# Reading a nanobody interface with a putative pterin-4-alpha-carbinolamine dehydratase

The target is a putative pterin-4-alpha-carbinolamine dehydratase from Pseudomonadota. The site of interest spans several helices, a strand and its adjoining loop, and the stretch leading toward the C-terminus.

Target sequence: MTDLIHQSCKPLASGTPALPDSNITTLLQQLHDDWSVQQQPPELLRSFRFKNYYQTMAFVNALAWIAHQEDHHPELEVSYNRCVVHFSTHSIGGISENDFICAAKTDALLATPTEQVKTES

The binder is a 119-residue nanobody, starting from this sequence: EVQLVESGGGVVQPGGSLRLSCAASGFTISRHGMYWYRQAAGIERELIASINYYGVTYYVDSVKGRFTISRDNSENTMYLQMNSLRAEDTGLYYCAAFIETRGEIDLYWGQGTLVTVSS

Nothing here has been measured in a laboratory: all structures and effects on binding are computed predictions. Residues are numbered sequentially along each chain, not by an antibody scheme. Every design is made by mutating the incumbent, the best binder so far, and is compared with it.

## H32M/D106L

In the starting binder, H32 in CDR1 rests on target A111, and D106 in CDR3 forms a salt bridge with target K51. Consider H32M/D106L. Does it raise, lower, or preserve binding?

It lowers predicted binding, so the starting design stays. No reliable pose emerges. Losing the charge pair is a plausible cause, but this design cannot separate the two mutations.

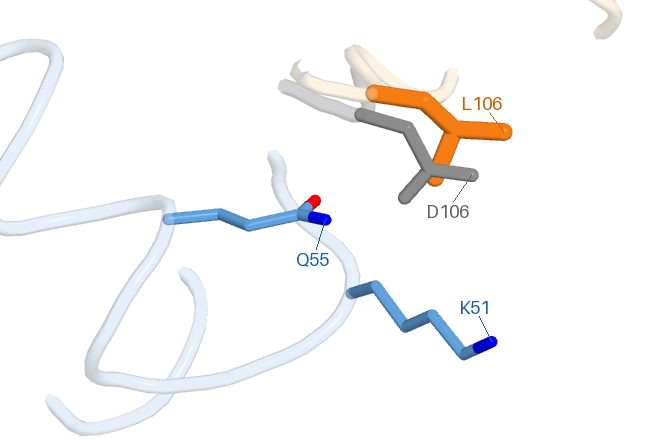
D106L beside target K51 and Q55, with the old side chain gray, the new one orange and target residues blue. In every panel, a dashed line is a polar contact in that particular model; the text counts only contacts that most of the models share.

## D106E

Binder D106 lies against target K51 and pairs with its charge. Would the nanobody bind better or worse after D106E?

Better, by prediction, and this becomes the incumbent. E106 keeps both packing and salt bridge, while binder Y35 stops packing against target L109. The longer acid may meet the lysine more comfortably, though the contacts do not explain the gain.

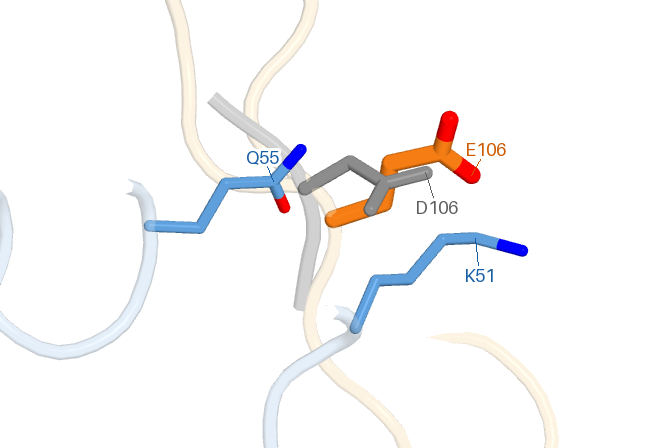
D106E with target K51 and Q55.

## E106L

E106 now supplies the salt bridge to target K51. Is the E106L variant a weaker or stronger partner?

Much weaker, the prediction suggests, and E106 stays. The variant cannot be placed on the target with confidence. Leucine has no charge to offer the lysine, so this single mutation points to the importance of an acid here.

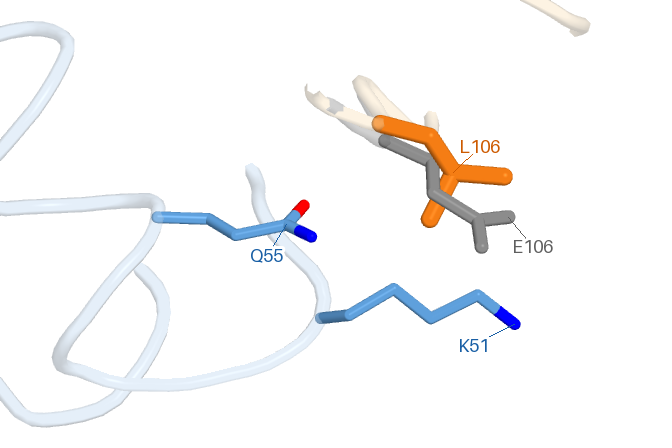
E106L with target K51 and Q55.

## Y35D

Y35 in CDR1 sits against target A62 and hydrogen-bonds to the backbone of target L109. Does Y35D compromise binding relative to the incumbent?

Yes, it is predicted to, and it is dropped. D35 makes no lasting contact with the target. Aspartate is probably too short to span the gap and too polar for this surface.

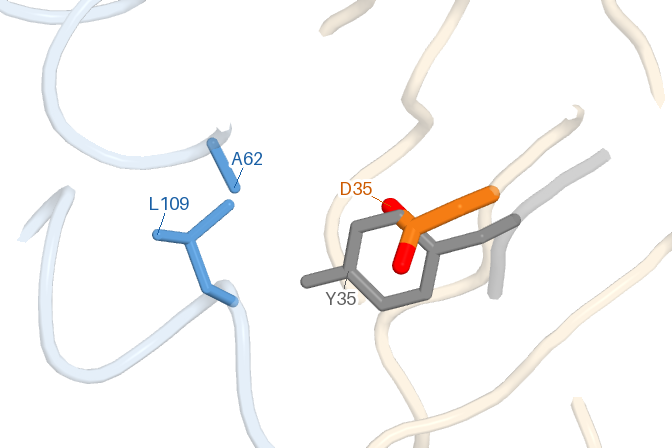
Y35D with target A62 and L109.

## H32Y/I105N

Binder H32 touches target A111. I105 in CDR3 nestles among target F48, F50 and L110, its backbone bonded to that of R49. Does H32Y/I105N raise, lower, or preserve binding?

It roughly preserves predicted binding, and the incumbent stays. Y32 still touches A111. N105 loses F48 but keeps the other contacts and adds hydrogen bonds to the target backbone at R49 and K51. Binder E100 loses both its salt bridge to target R46 and its proximity to the like-charged D34. Gains and losses may cancel.

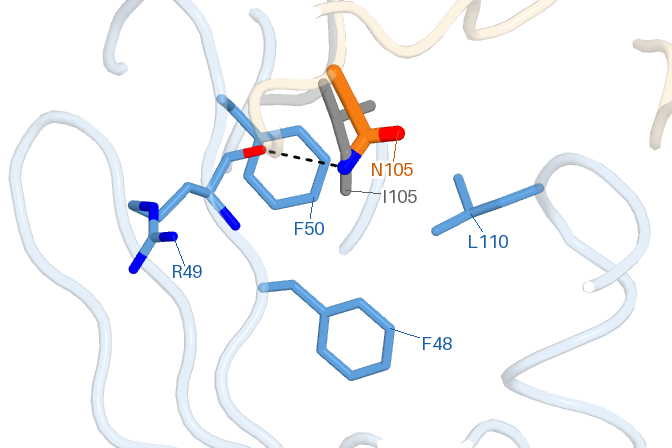
I105N with target F48, R49, F50 and L110.

## R31Q/G33I

In CDR1, R31 packs against and hydrogen-bonds to target T112, while G33 pairs backbone to backbone with target L110. Would the nanobody bind better or worse after R31Q/G33I?

Worse, as modelled, so neither is kept. Q31 only grazes target A108, and I33 meets L109 without the L110 bond. The binder shifts, bringing its V2, G26 and F27 onto the target. Isoleucine may crowd the backbone pairing, though R31Q could also contribute.

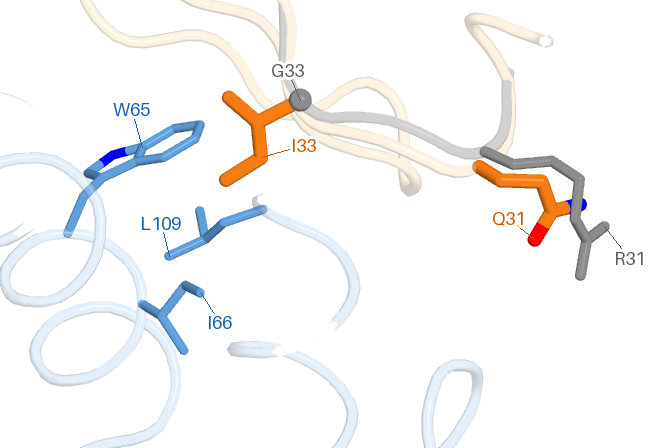
R31Q/G33I with target W65, I66 and L109, the old binder overlaid on the new pose.

## Y35W

Binder Y35 reaches both target A62 and the backbone of L109. Is the Y35W variant a weaker or stronger partner?

Weaker, it appears from the prediction, and tyrosine stays. W35 contacts A62 and L109 but lacks the hydrogen bond. The pose moves, and binder R31 and G33 lose their backbone bonds to target T112 and L110, with G33 switching to A108. The larger ring seems to push CDR1 out of register.

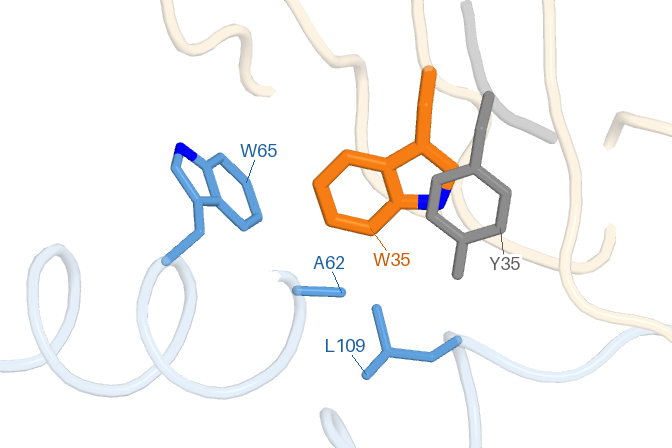
Y35W with target A62, W65 and L109.

## Y54K

The binder's Y54, in CDR2, lies against target I5 and A108. Does Y54K compromise binding?

Yes, computed binding falls, and the incumbent stands. K54 forms a salt bridge with target D3 and touches I5 and H6, but leaves A108. Binder F98 also loses target F50. The new charge pair apparently does not repay the lost aromatic packing.

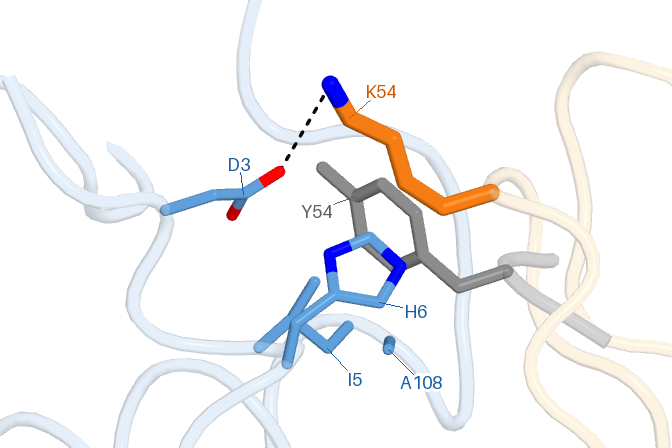
Y54K with target D3, I5, H6 and A108.

## Y35W/Y53F

Binder Y35 contacts target A62 and L109, and Y53 in CDR2 covers target A108, A111 and T112. Consider Y35W/Y53F. Does binding rise, fall, or hold?

It is expected to fall, and both are discarded. W35 touches only L109, F53 touches only A108, and binder G33 loses its bond to target L110. Because Y35W is unfavorable alone, this says little about the hydroxyl of Y53.

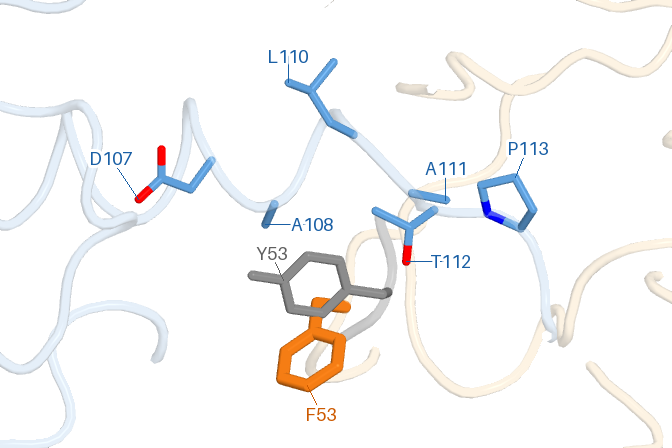
Y53F with target D107, A108, L110, A111, T112 and P113.

## L107F

L107 in CDR3 leans on target Q55 and hydrogen-bonds to it through its own backbone. Would binding be better or worse after L107F?

Far worse, by prediction, so leucine stays. With no dependable pose to inspect, one can only infer that a rigid ring fits poorly beside Q55.

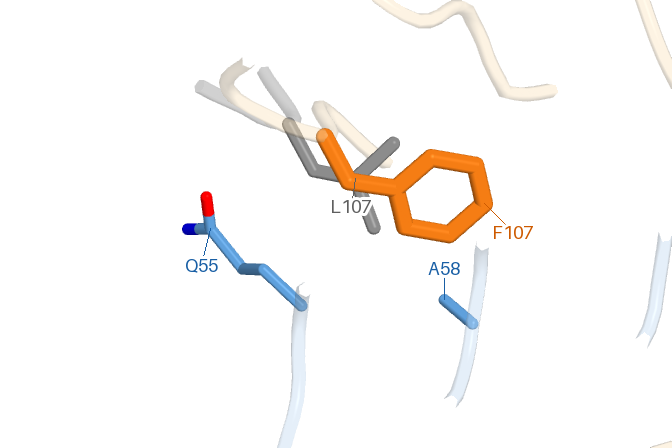
L107F with target Q55 and A58.

## G33A/E106D

Binder G33 offers only a backbone bond to target L110, and E106 pairs with target K51. Is G33A/E106D a weaker or stronger partner?

Stronger, as computed, and it becomes the incumbent. A33 keeps the backbone bond and adds packing against target L109. D106 keeps the salt bridge and hydrogen-bonds to target Q55. This design differs from the start only by G33A, so alanine earns the credit. Its methyl probably fills a small gap without parting the backbones.

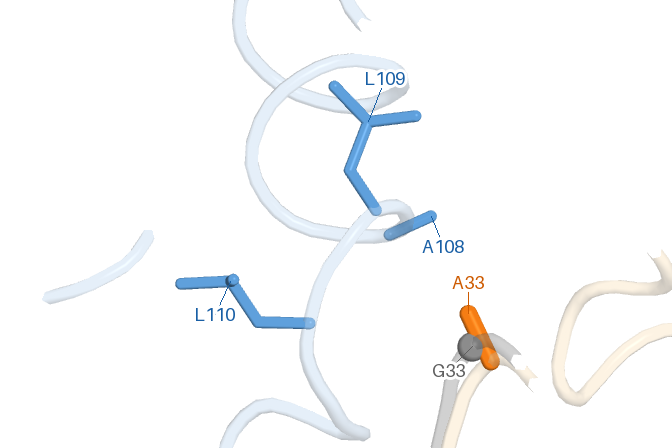
G33A with target A108, L109 and L110.

## Y35R/Y53H

Binder Y35 still engages target A62 and L109, and Y53 spans target A108, A111 and T112. Does Y35R/Y53H compromise binding relative to the incumbent?

Yes, severely in the prediction, and neither is retained. R35 keeps A62 but loses the L109 hydrogen bond, while H53 contacts target I5 and A108. The binder repositions, breaking the backbone bonds of its R31 and A33 to target T112 and L110. The tyrosines may help seat CDR1, but their shares cannot be separated here.

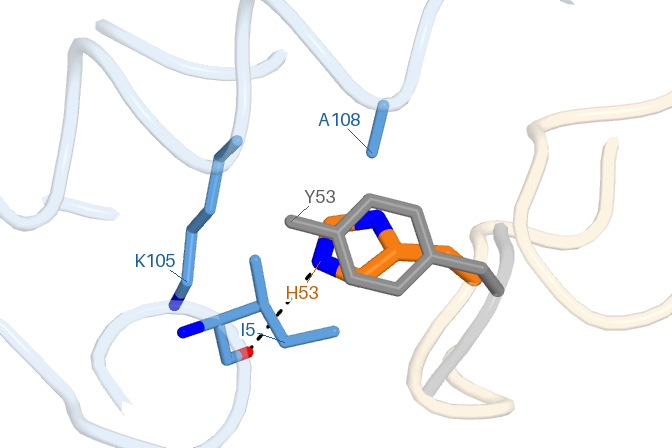
Y53H with target I5, K105 and A108, the old binder overlaid on the new pose.

## L107Y

Binder L107 meets target Q55 through packing and a backbone hydrogen bond. Consider L107Y. Does it raise, lower, or preserve binding?

It sharply lowers predicted binding, and leucine stays. As with phenylalanine, no trustworthy pose results. Adding a hydroxyl brings no rescue, which suggests that the ring's bulk or shape is the trouble.

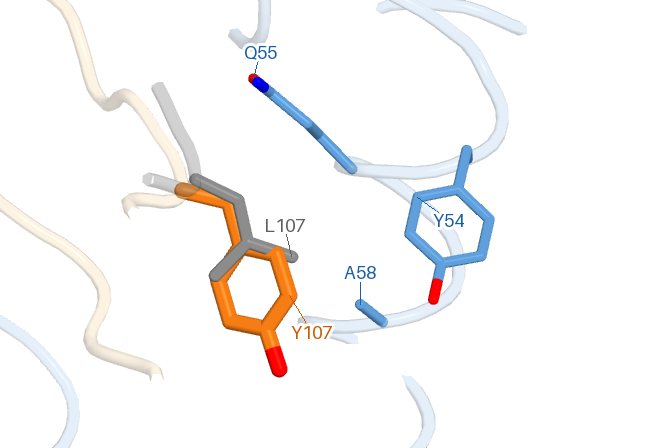
L107Y with target Y54, Q55 and A58.

## E100S

E100 in CDR3 forms a salt bridge with target R46 but also sits near the negative target D34. Would the nanobody bind better or worse after E100S?

Better, as modelled, making this the incumbent. S100 just brushes target E115 and Q116, and binder Y53 gains contact with target I5. Relief from repulsion may outweigh the lost salt bridge, a reason to judge a charge by all its neighbors.

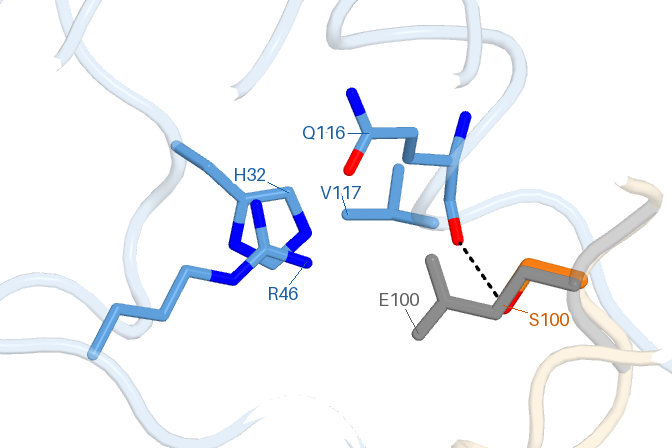
E100S with target H32, R46, Q116 and V117.

## Y53L

Binder Y53 now touches target I5, A108, A111 and T112. Is the Y53L variant a weaker or stronger partner?

Far weaker, by prediction, and it is set aside. L53 retains only I5. Binder R31 loses its backbone bond to T112, and both R31 and H32 come away from target E115. Leucine seems unable to cover the patch that holds neighboring CDR1 in place.

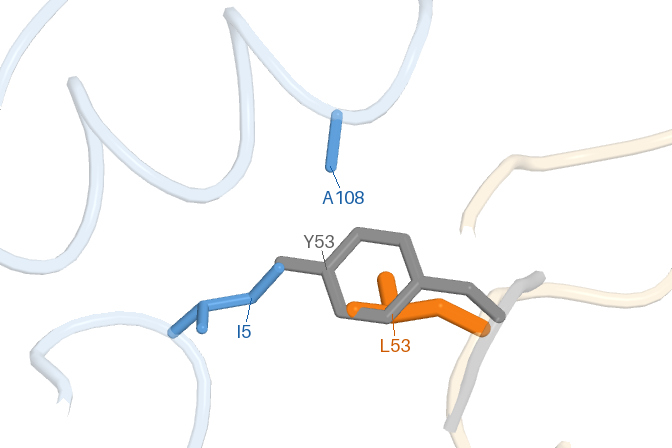
Y53L with target I5 and A108, the old binder overlaid on the new pose.

## V56I

V56 in CDR2 has no persistent contact with the target. Does V56I compromise binding?

No, predicted binding about matches that of the incumbent, which stays. I56 skims target I5, which binder Y53 gives up while gaining a hydrogen bond to the backbone of target A111. Position 56 is probably too peripheral for one extra carbon to matter.

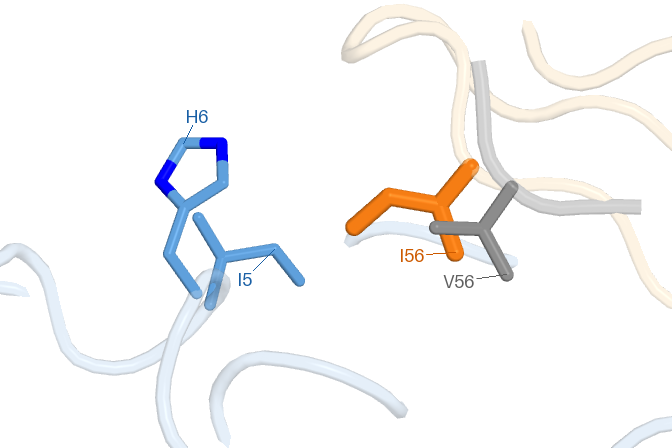
V56I with target I5 and H6.

## A33I/Y59W

Binder A33 fits against target L109 and bonds to the L110 backbone, whereas Y59 in CDR2 has no stable target contact. Does A33I/Y59W raise, lower, or preserve binding?

It greatly lowers computed binding, and neither mutation is kept. The pose is too uncertain to read. Crowding at position 33 would agree with R31Q/G33I, but isoleucine is not tested alone in either design.

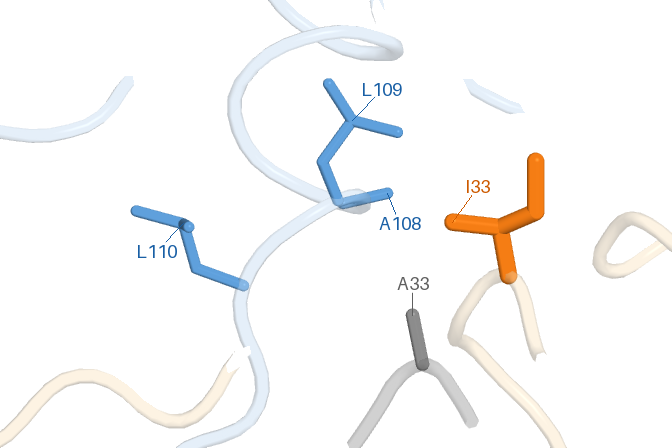
A33I with target A108, L109 and L110.

## Y53I

The ring of binder Y53 stretches from target I5 to A108, A111 and T112. Would binding be better or worse after Y53I?

Worse, the prediction indicates, so tyrosine stays. I53 loses I5 but holds the rest of the patch. That may explain why it costs less than leucine, although neither matches the reach of tyrosine.

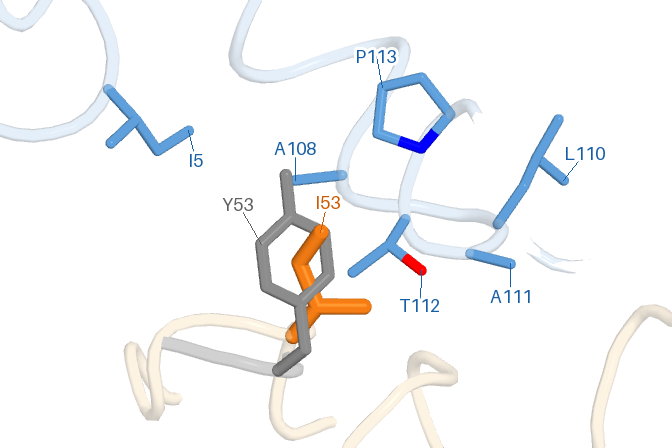
Y53I with target I5, A108, L110, A111, T112 and P113.

## The resulting design

The best design overall carries G33A/E100S, with position 106 back at aspartate. It is predicted to bind far better than the start, and its interface is modelled with confidence.

Final sequence: EVQLVESGGGVVQPGGSLRLSCAASGFTISRHAMYWYRQAAGIERELIASINYYGVTYYVDSVKGRFTISRDNSENTMYLQMNSLRAEDTGLYYCAAFISTRGEIDLYWGQGTLVTVSS

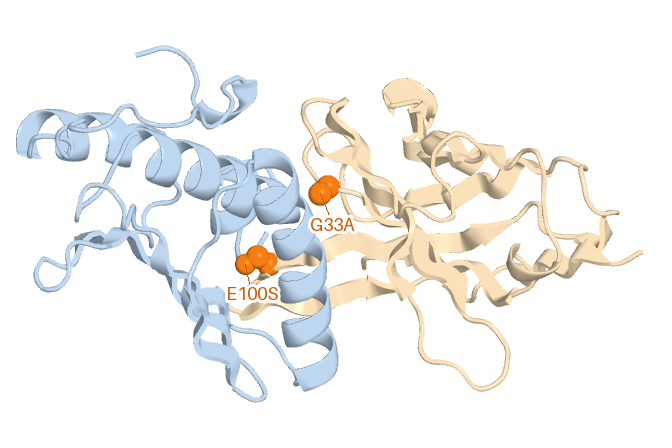
The final complex, with the target pale blue, the binder pale orange and side chains that differ from the start as orange spheres.

## What this target wants from a binder

The predictions favor a CDR1 whose backbone pairs with target L110 and T112. Alanine suits binder position 33, whereas both designs with isoleucine there fare worse. Tyrosine is preferred at binder 35, where it combines packing with a hydrogen bond, and at 53 and 54, where the rings cover the patch around target I5 and A108. Every design replacing one of these tyrosines loses ground.

In CDR3, the predictions favor an acid at 106 facing target K51, leucine at 107 beside target Q55, and a small neutral serine over glutamate at 100. Binder F98 and I105 contact the hydrophobic surface around target F50 and L110, although F98 is never varied and asparagine is tolerated at 105 alongside H32Y.

They weigh against removing the charge at binder 106, placing an aromatic ring at 107, and making changes that pull CDR1 out of register with the target backbone.